# Designing a minibinder for a DUF302 protein, mutation by mutation

The target is a DUF302 domain-containing protein from unclassified Candidatus Rokubacteria. Its binding site lies across a set of β-strands and their neighbouring loops.

Target sequence: MLFRSEESSRSLSVEEVYRTTVERIEEAAEEASAPDWDGYGGLPVTSPTIAQAFALVALLPSALPAPDVSAHPDGELAFEWDLGPRRLLTVSVNDAGRLSYAALMGHTRLYGSEHLLDALPEPITLALRKLFAAQA

Starting binder, 70 residues in three helices: MEEEIEKFEEAVMEQVKKLAKLLKGKPKDKVEARILILLDKYKKKFKNNDEEDKALEEILSFFSKQYKKQ

Predicted complex (target, then binder):
């Protein structure tokens, strides 16, 4: 395994973004590890859901910033990129590998669900491109 | 038929109430995104896109009223 030291990088490396995302998954899953974790009957995040979350991370483009990660009362983990007003993508995974997603791109709403396989679903890839396409 | 529609609406509203507790104080866009995910889980129960759009507007109106109370 070869990687640069943190001192040699100009900012967060791809490996550092991945590590941050993994840490956020672990933190969210730990906070939601018990029954009733939210005080309102929230279902725990189980090991299969965590595995699906890591599978999703492995498919993300390498140039993305680390998403916010949160647990939800249905026991899913959600990954969210919030780029400001009406620029948002959230993706939730469940224990069976179903991705539920919603994107706000100005006046456009894009949402749906698909099974997680060996590639990101096209709607998610499209949303990422539109949200992060603001380049020089 | 009519009972199935009332049952569907009750189930959706129960989930909306749960979301309202979770999303209290969250930015409006994040609330909208979670509502869209919820609507997708019940998508097969809508007869057409207009019915789905109407449901979205009603749920968003419900959340707007709840936040103004607070």

All structures and outcomes here are computed, and none has been tested by experiment. Each candidate is compared with the baseline, the best design so far.

## 1. K21Y/I37S

Problem: How does K21Y/I37S affect the predicted thermodynamic favourability of binding?

Solution: It drops sharply, leaving no reliable pose. In the baseline, K21 in helix 1 rests against target Y40, and I37 in helix 2 covers target S100, Y101 and A102. Small, polar serine probably cannot fill that space, although the mutations are not tested separately.

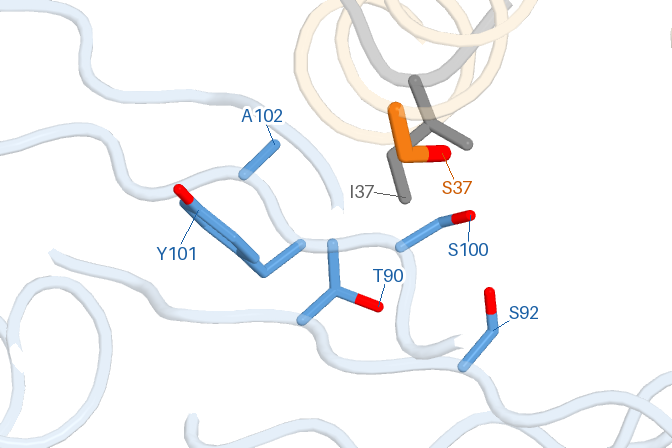
I37S near target S100, Y101 and A102, with the old side chain gray, the new one orange and target residues blue. Throughout, dashed lines are the polar contacts of just the one model drawn; the discussion ignores those that don't recur across predictions.

## 2. E32L/R34D

Problem: True or false: E32L/R34D is predicted to bind less tightly than the baseline.

Solution: True, far less tightly, with no dependable pose. In helix 2, E32 forms salt bridges with target R86 and R109, while R34 lies against target H72 and hydrogen-bonds to S92. Leucine cannot pair charges and aspartate is much shorter than arginine, so either could be responsible.

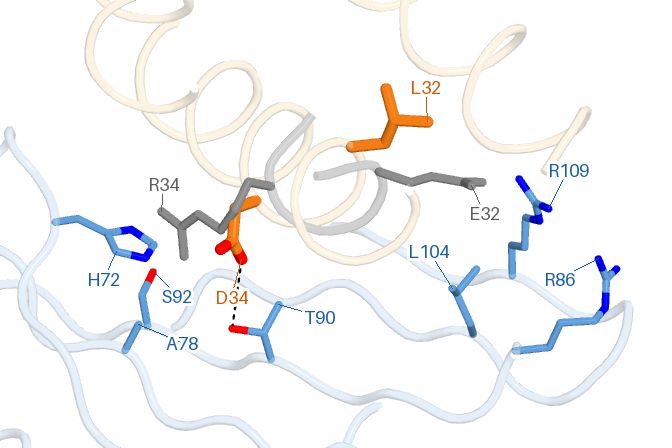
E32L/R34D with target H72, R86, S92 and R109.

## 3. R34F

Problem: Does R34F lose predicted affinity?

Solution: Yes. Phenylalanine still contacts target H72 but cannot hydrogen-bond to S92. New contacts from binder L19 and L22 to target P73 and Y40, respectively, apparently fail to compensate.

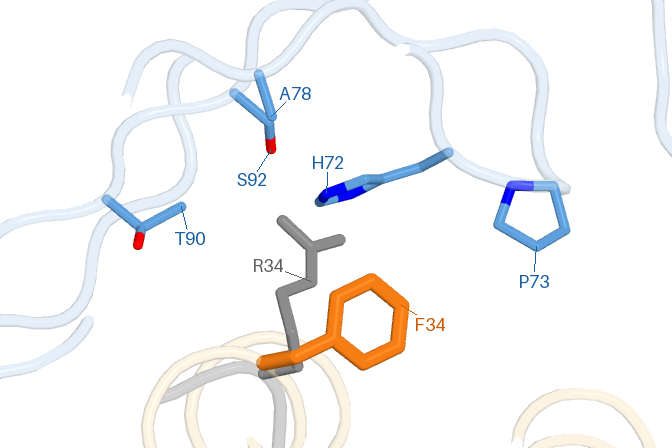
R34F beside target H72 and S92.

## 4. A20L

Problem: What is the predicted effect of A20L on binding?

Solution: Positive, so A20L joins the baseline. Neither residue at this helix 1 position touches the target consistently. Elsewhere, binder K30 gains a salt bridge to target D68, while binder E52 and L56 lose packing on target Y111 and R109, respectively. The benefit may be indirect, perhaps through firmer packing within the binder.

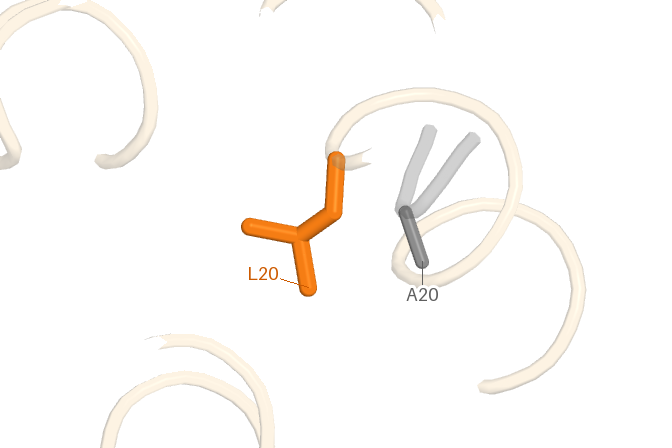
A20L, with no target residue close enough to draw.

## 5. Y67F

Problem: How does Y67F affect the computed favourability of binding?

Solution: It goes down. The mutation removes a hydroxyl from helix 3, but neither ring makes a lasting target contact, so the interface offers no explanation.

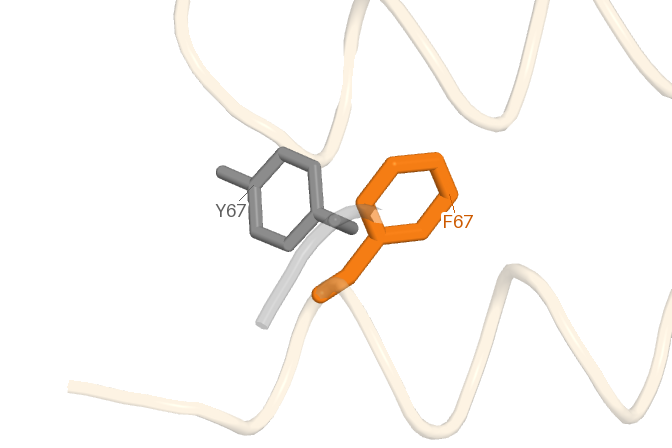
Y67F, with the old binder laid onto the new pose and no target residue close enough to draw.

## 6. K41L

Problem: True or false: K41L is expected to bind less tightly than the baseline.

Solution: True. K41 in helix 2 forms salt bridges with target D74 and E76, whereas leucine leans on target R98. Binder D40 gains a hydrogen bond to the backbone of target S113, and binder K30 loses its bridge to target D68. Reduced charge pairing may contribute to the decline.

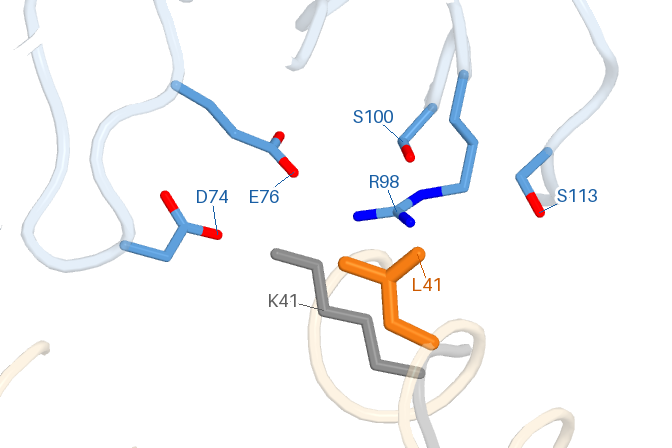
K41L near target D74, E76 and R98.

## 7. A33R

Problem: Does A33R lose modelled affinity?

Solution: Yes, heavily, and no convincing pose emerges. A33 in helix 2 just brushes target L88, T90 and A102. A long, charged arginine probably has no room where the helix passes so close to the strands.

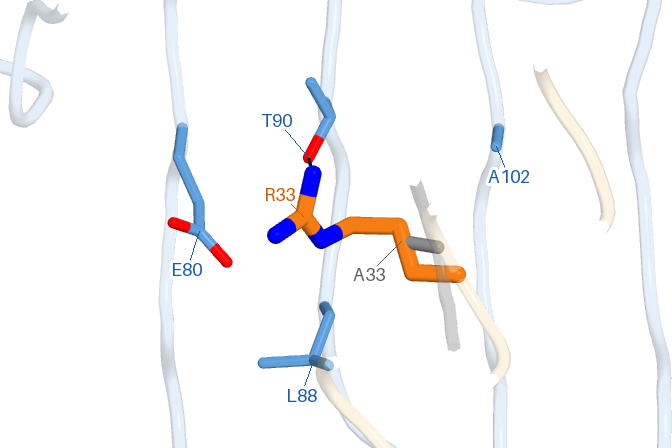
A33R facing target L88, T90 and A102.

## 8. E52L

Problem: What is the expected effect of E52L on binding?

Solution: Neutral, and the baseline stays. E52 in helix 3 hydrogen-bonds to target Y111, which leucine only grazes. That bond therefore seems dispensable.

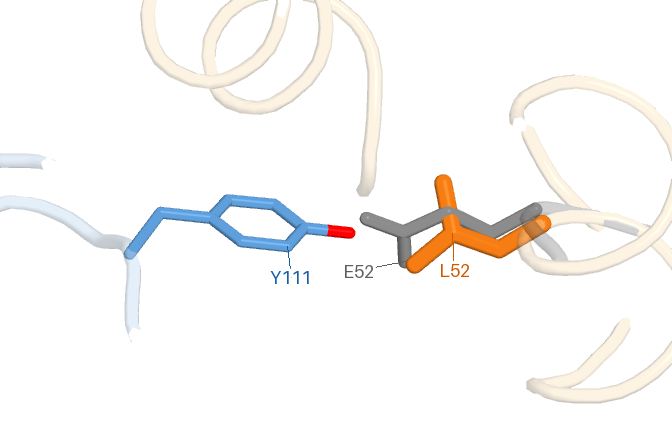
E52L beside target Y111.

## 9. L39F/Q66E

Problem: How does L39F/Q66E affect the predicted favourability of binding?

Solution: It goes up, and both mutations are carried forward. In helix 2, L39 hardly reaches target Y111, but phenylalanine packs against it. Binder L56 now meets Y111 too, while binder K30 loses its bridge to target E80. Position 66 in helix 3 has no steady target contact either way. Aromatic packing is a plausible cause, but Q66E may share the credit.

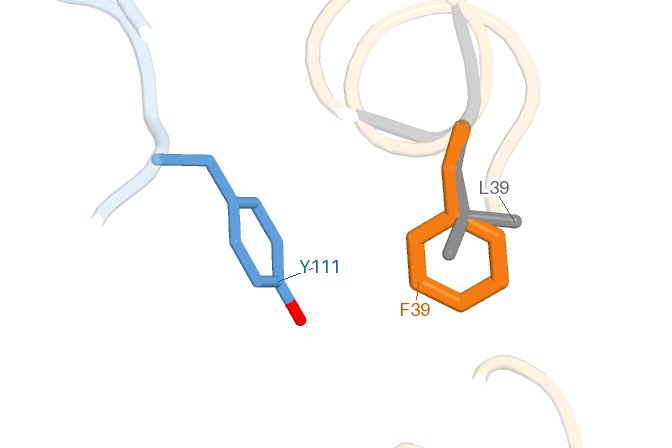
L39F beside target Y111.

## 10. K21W

Problem: True or false: K21W is predicted to bind less tightly than the baseline.

Solution: False; binding is roughly equal, and the mutation is not kept. Tryptophan rests on target Y40 as lysine does, while binder L22 loses contact with target P73. This tolerance for a large ring suggests that I37S is the likelier cause of candidate 1's decline.

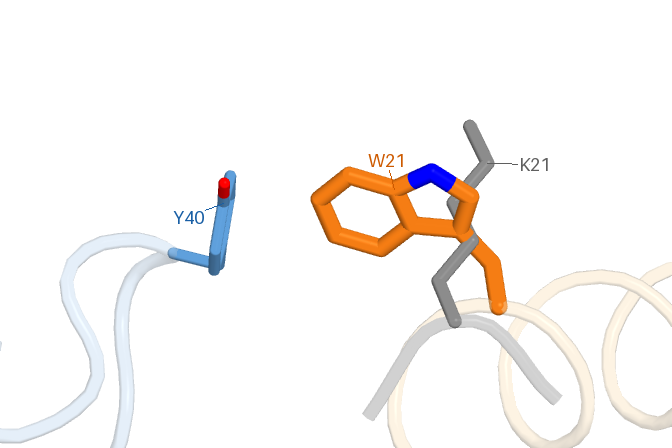
K21W beside target Y40.

## 11. R34H

Problem: Does R34H lose computed affinity?

Solution: Yes. Histidine packs against target H72 and adds a hydrogen bond to it, and binder K30 regains target E80. The bond to target S92 disappears, however, probably because histidine lacks arginine's reach.

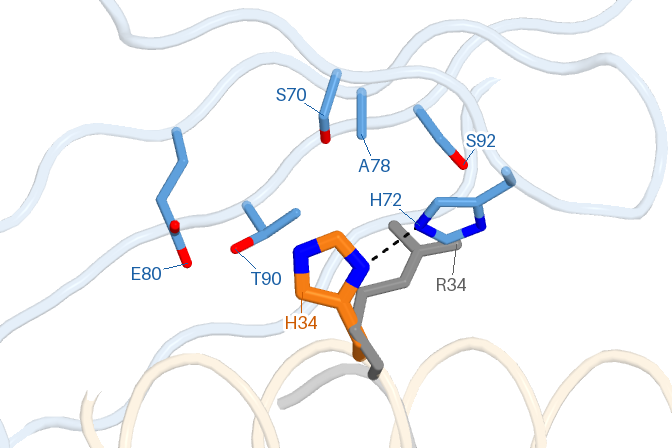
R34H near target H72 and S92.

## 12. A33G/R34E

Problem: What is the predicted effect of A33G/R34E on binding?

Solution: Negative. A33 packs against target L88 in the current baseline, whereas glycine only skims target A102 and may loosen the helix. Glutamate touches and hydrogen-bonds to target H72 but misses S92. Either mutation could be costly, even though binder K30 recovers its bridge to target E80.

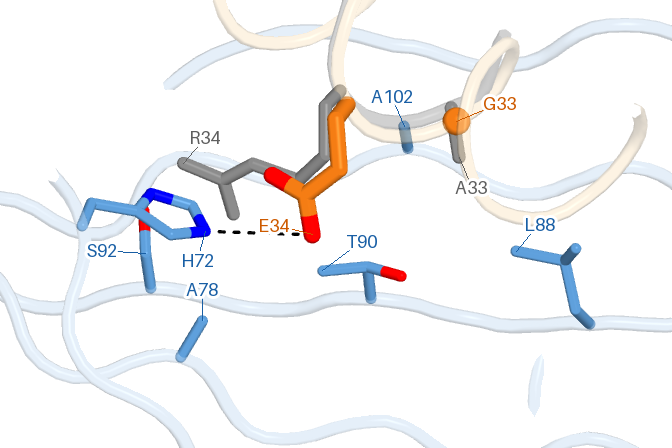
A33G/R34E near target H72, L88, S92 and A102.

## 13. I37M/K41Y

Problem: How does I37M/K41Y affect the modelled favourability of binding?

Solution: It is essentially unaffected, so the baseline stands. Methionine covers target S100, Y101 and A102 as isoleucine does. Tyrosine gives up the bridges to target D74 and E76 without finding a stable partner. Binder K30 regains target E80, and binder K21 leaves target Y40. Either the K41 bridges are not essential or other changes offset their loss.

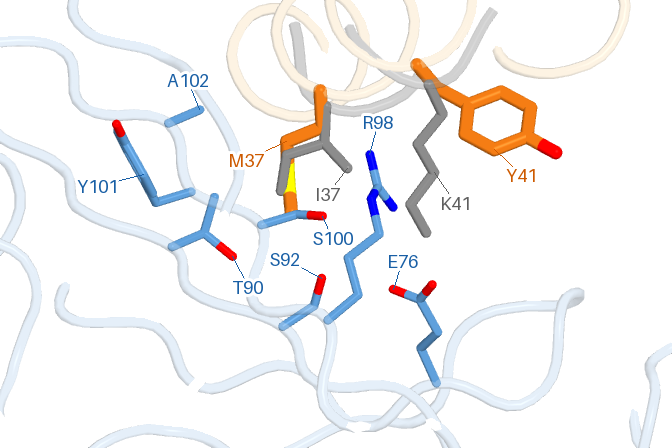
I37M/K41Y near target E76, S100, Y101 and A102.

## 14. R34N

Problem: True or false: R34N is expected to bind less tightly than the baseline.

Solution: True. Asparagine hydrogen-bonds to target H72 but loses both the packing there and the bond to S92. Binder K30 also trades target D82 for E80. No replacement at position 34 retains the S92 bond, suggesting that arginine's length and polar tip matter together.

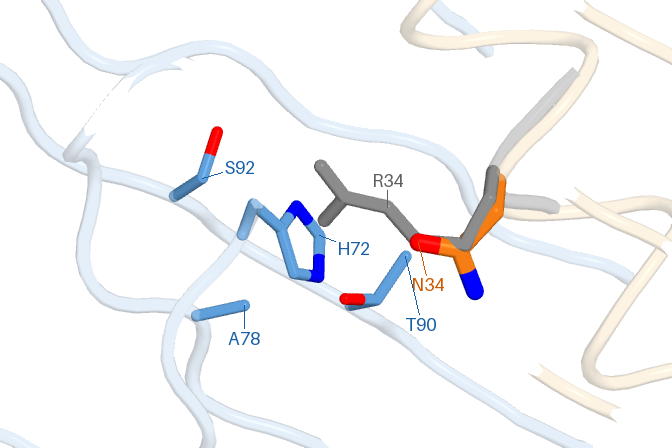
R34N near target H72 and S92.

## 15. E32F/L36P

Problem: Does E32F/L36P lose predicted affinity?

Solution: Yes, severely, with no trustworthy pose. E32 pairs with target R86 and R109 and touches L104, while L36 lies against target A102, R109 and Y111. Phenylalanine removes the charge and proline probably disrupts helix 2, but their effects cannot be separated.

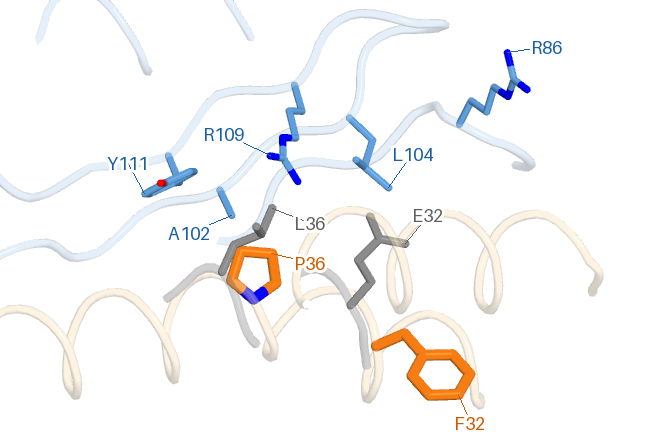
E32F/L36P near target R86, A102, R109 and Y111.

## 16. K43G

Problem: What is the computed effect of K43G on binding?

Solution: Positive, and K43G is kept. K43, in the loop after helix 2, only brushes target Y111, and glycine makes no steady contact. Binder K30 regains target E80, but this also happens in poorer candidates. Glycine may instead let the loop turn more comfortably.

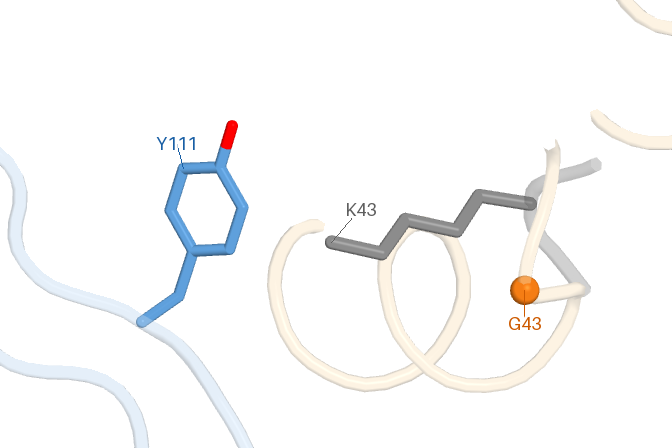
K43G near target Y111.

## What the predictions favor

The best design carries A20L/L39F/K43G/Q66E and is predicted to bind far better than the start, with a confidently modelled interface.

Final sequence: MEEEIEKFEEAVMEQVKKLLKLLKGKPKDKVEARILILFDKYGKKFKNNDEEDKALEEILSFFSKEYKKQ

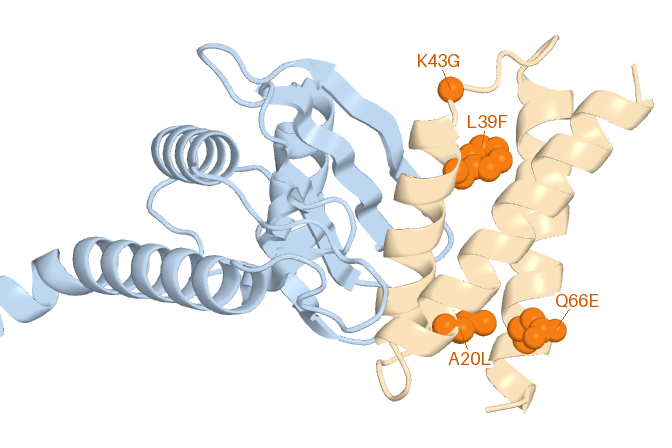
The final complex, with the target pale blue, the binder pale orange and side chains that differ from the start shown as orange spheres.

Helix 2 carries most of the interface. The predictions favor a small alanine at binder position 33 and hydrophobic side chains at 36 and 37, over the strand surface around target A102. Binder F39, D40 and L56 gather around target Y111, with D40 also hydrogen-bonding to target S113.

Complementary charges surround this core. Binder D29 and E32 pair with target R86, and binder E32 and E57 with target R109. Binder K30 meets target E80 and D82, while binder K41 meets target D74 and E76, though it is replaceable in one combination. Position 34 favors arginine, spanning target H72 and S92.

Positions 21 and 52 tolerate the substitutions tested alone, while L20, G43 and Y67 are preferred despite having no steady target contact. The predictions argue against arginine at 33, leucine at 41 and replacing R34. On evidence from paired mutations only, they also discourage serine at 37, proline at 36 and removing the charge at 32.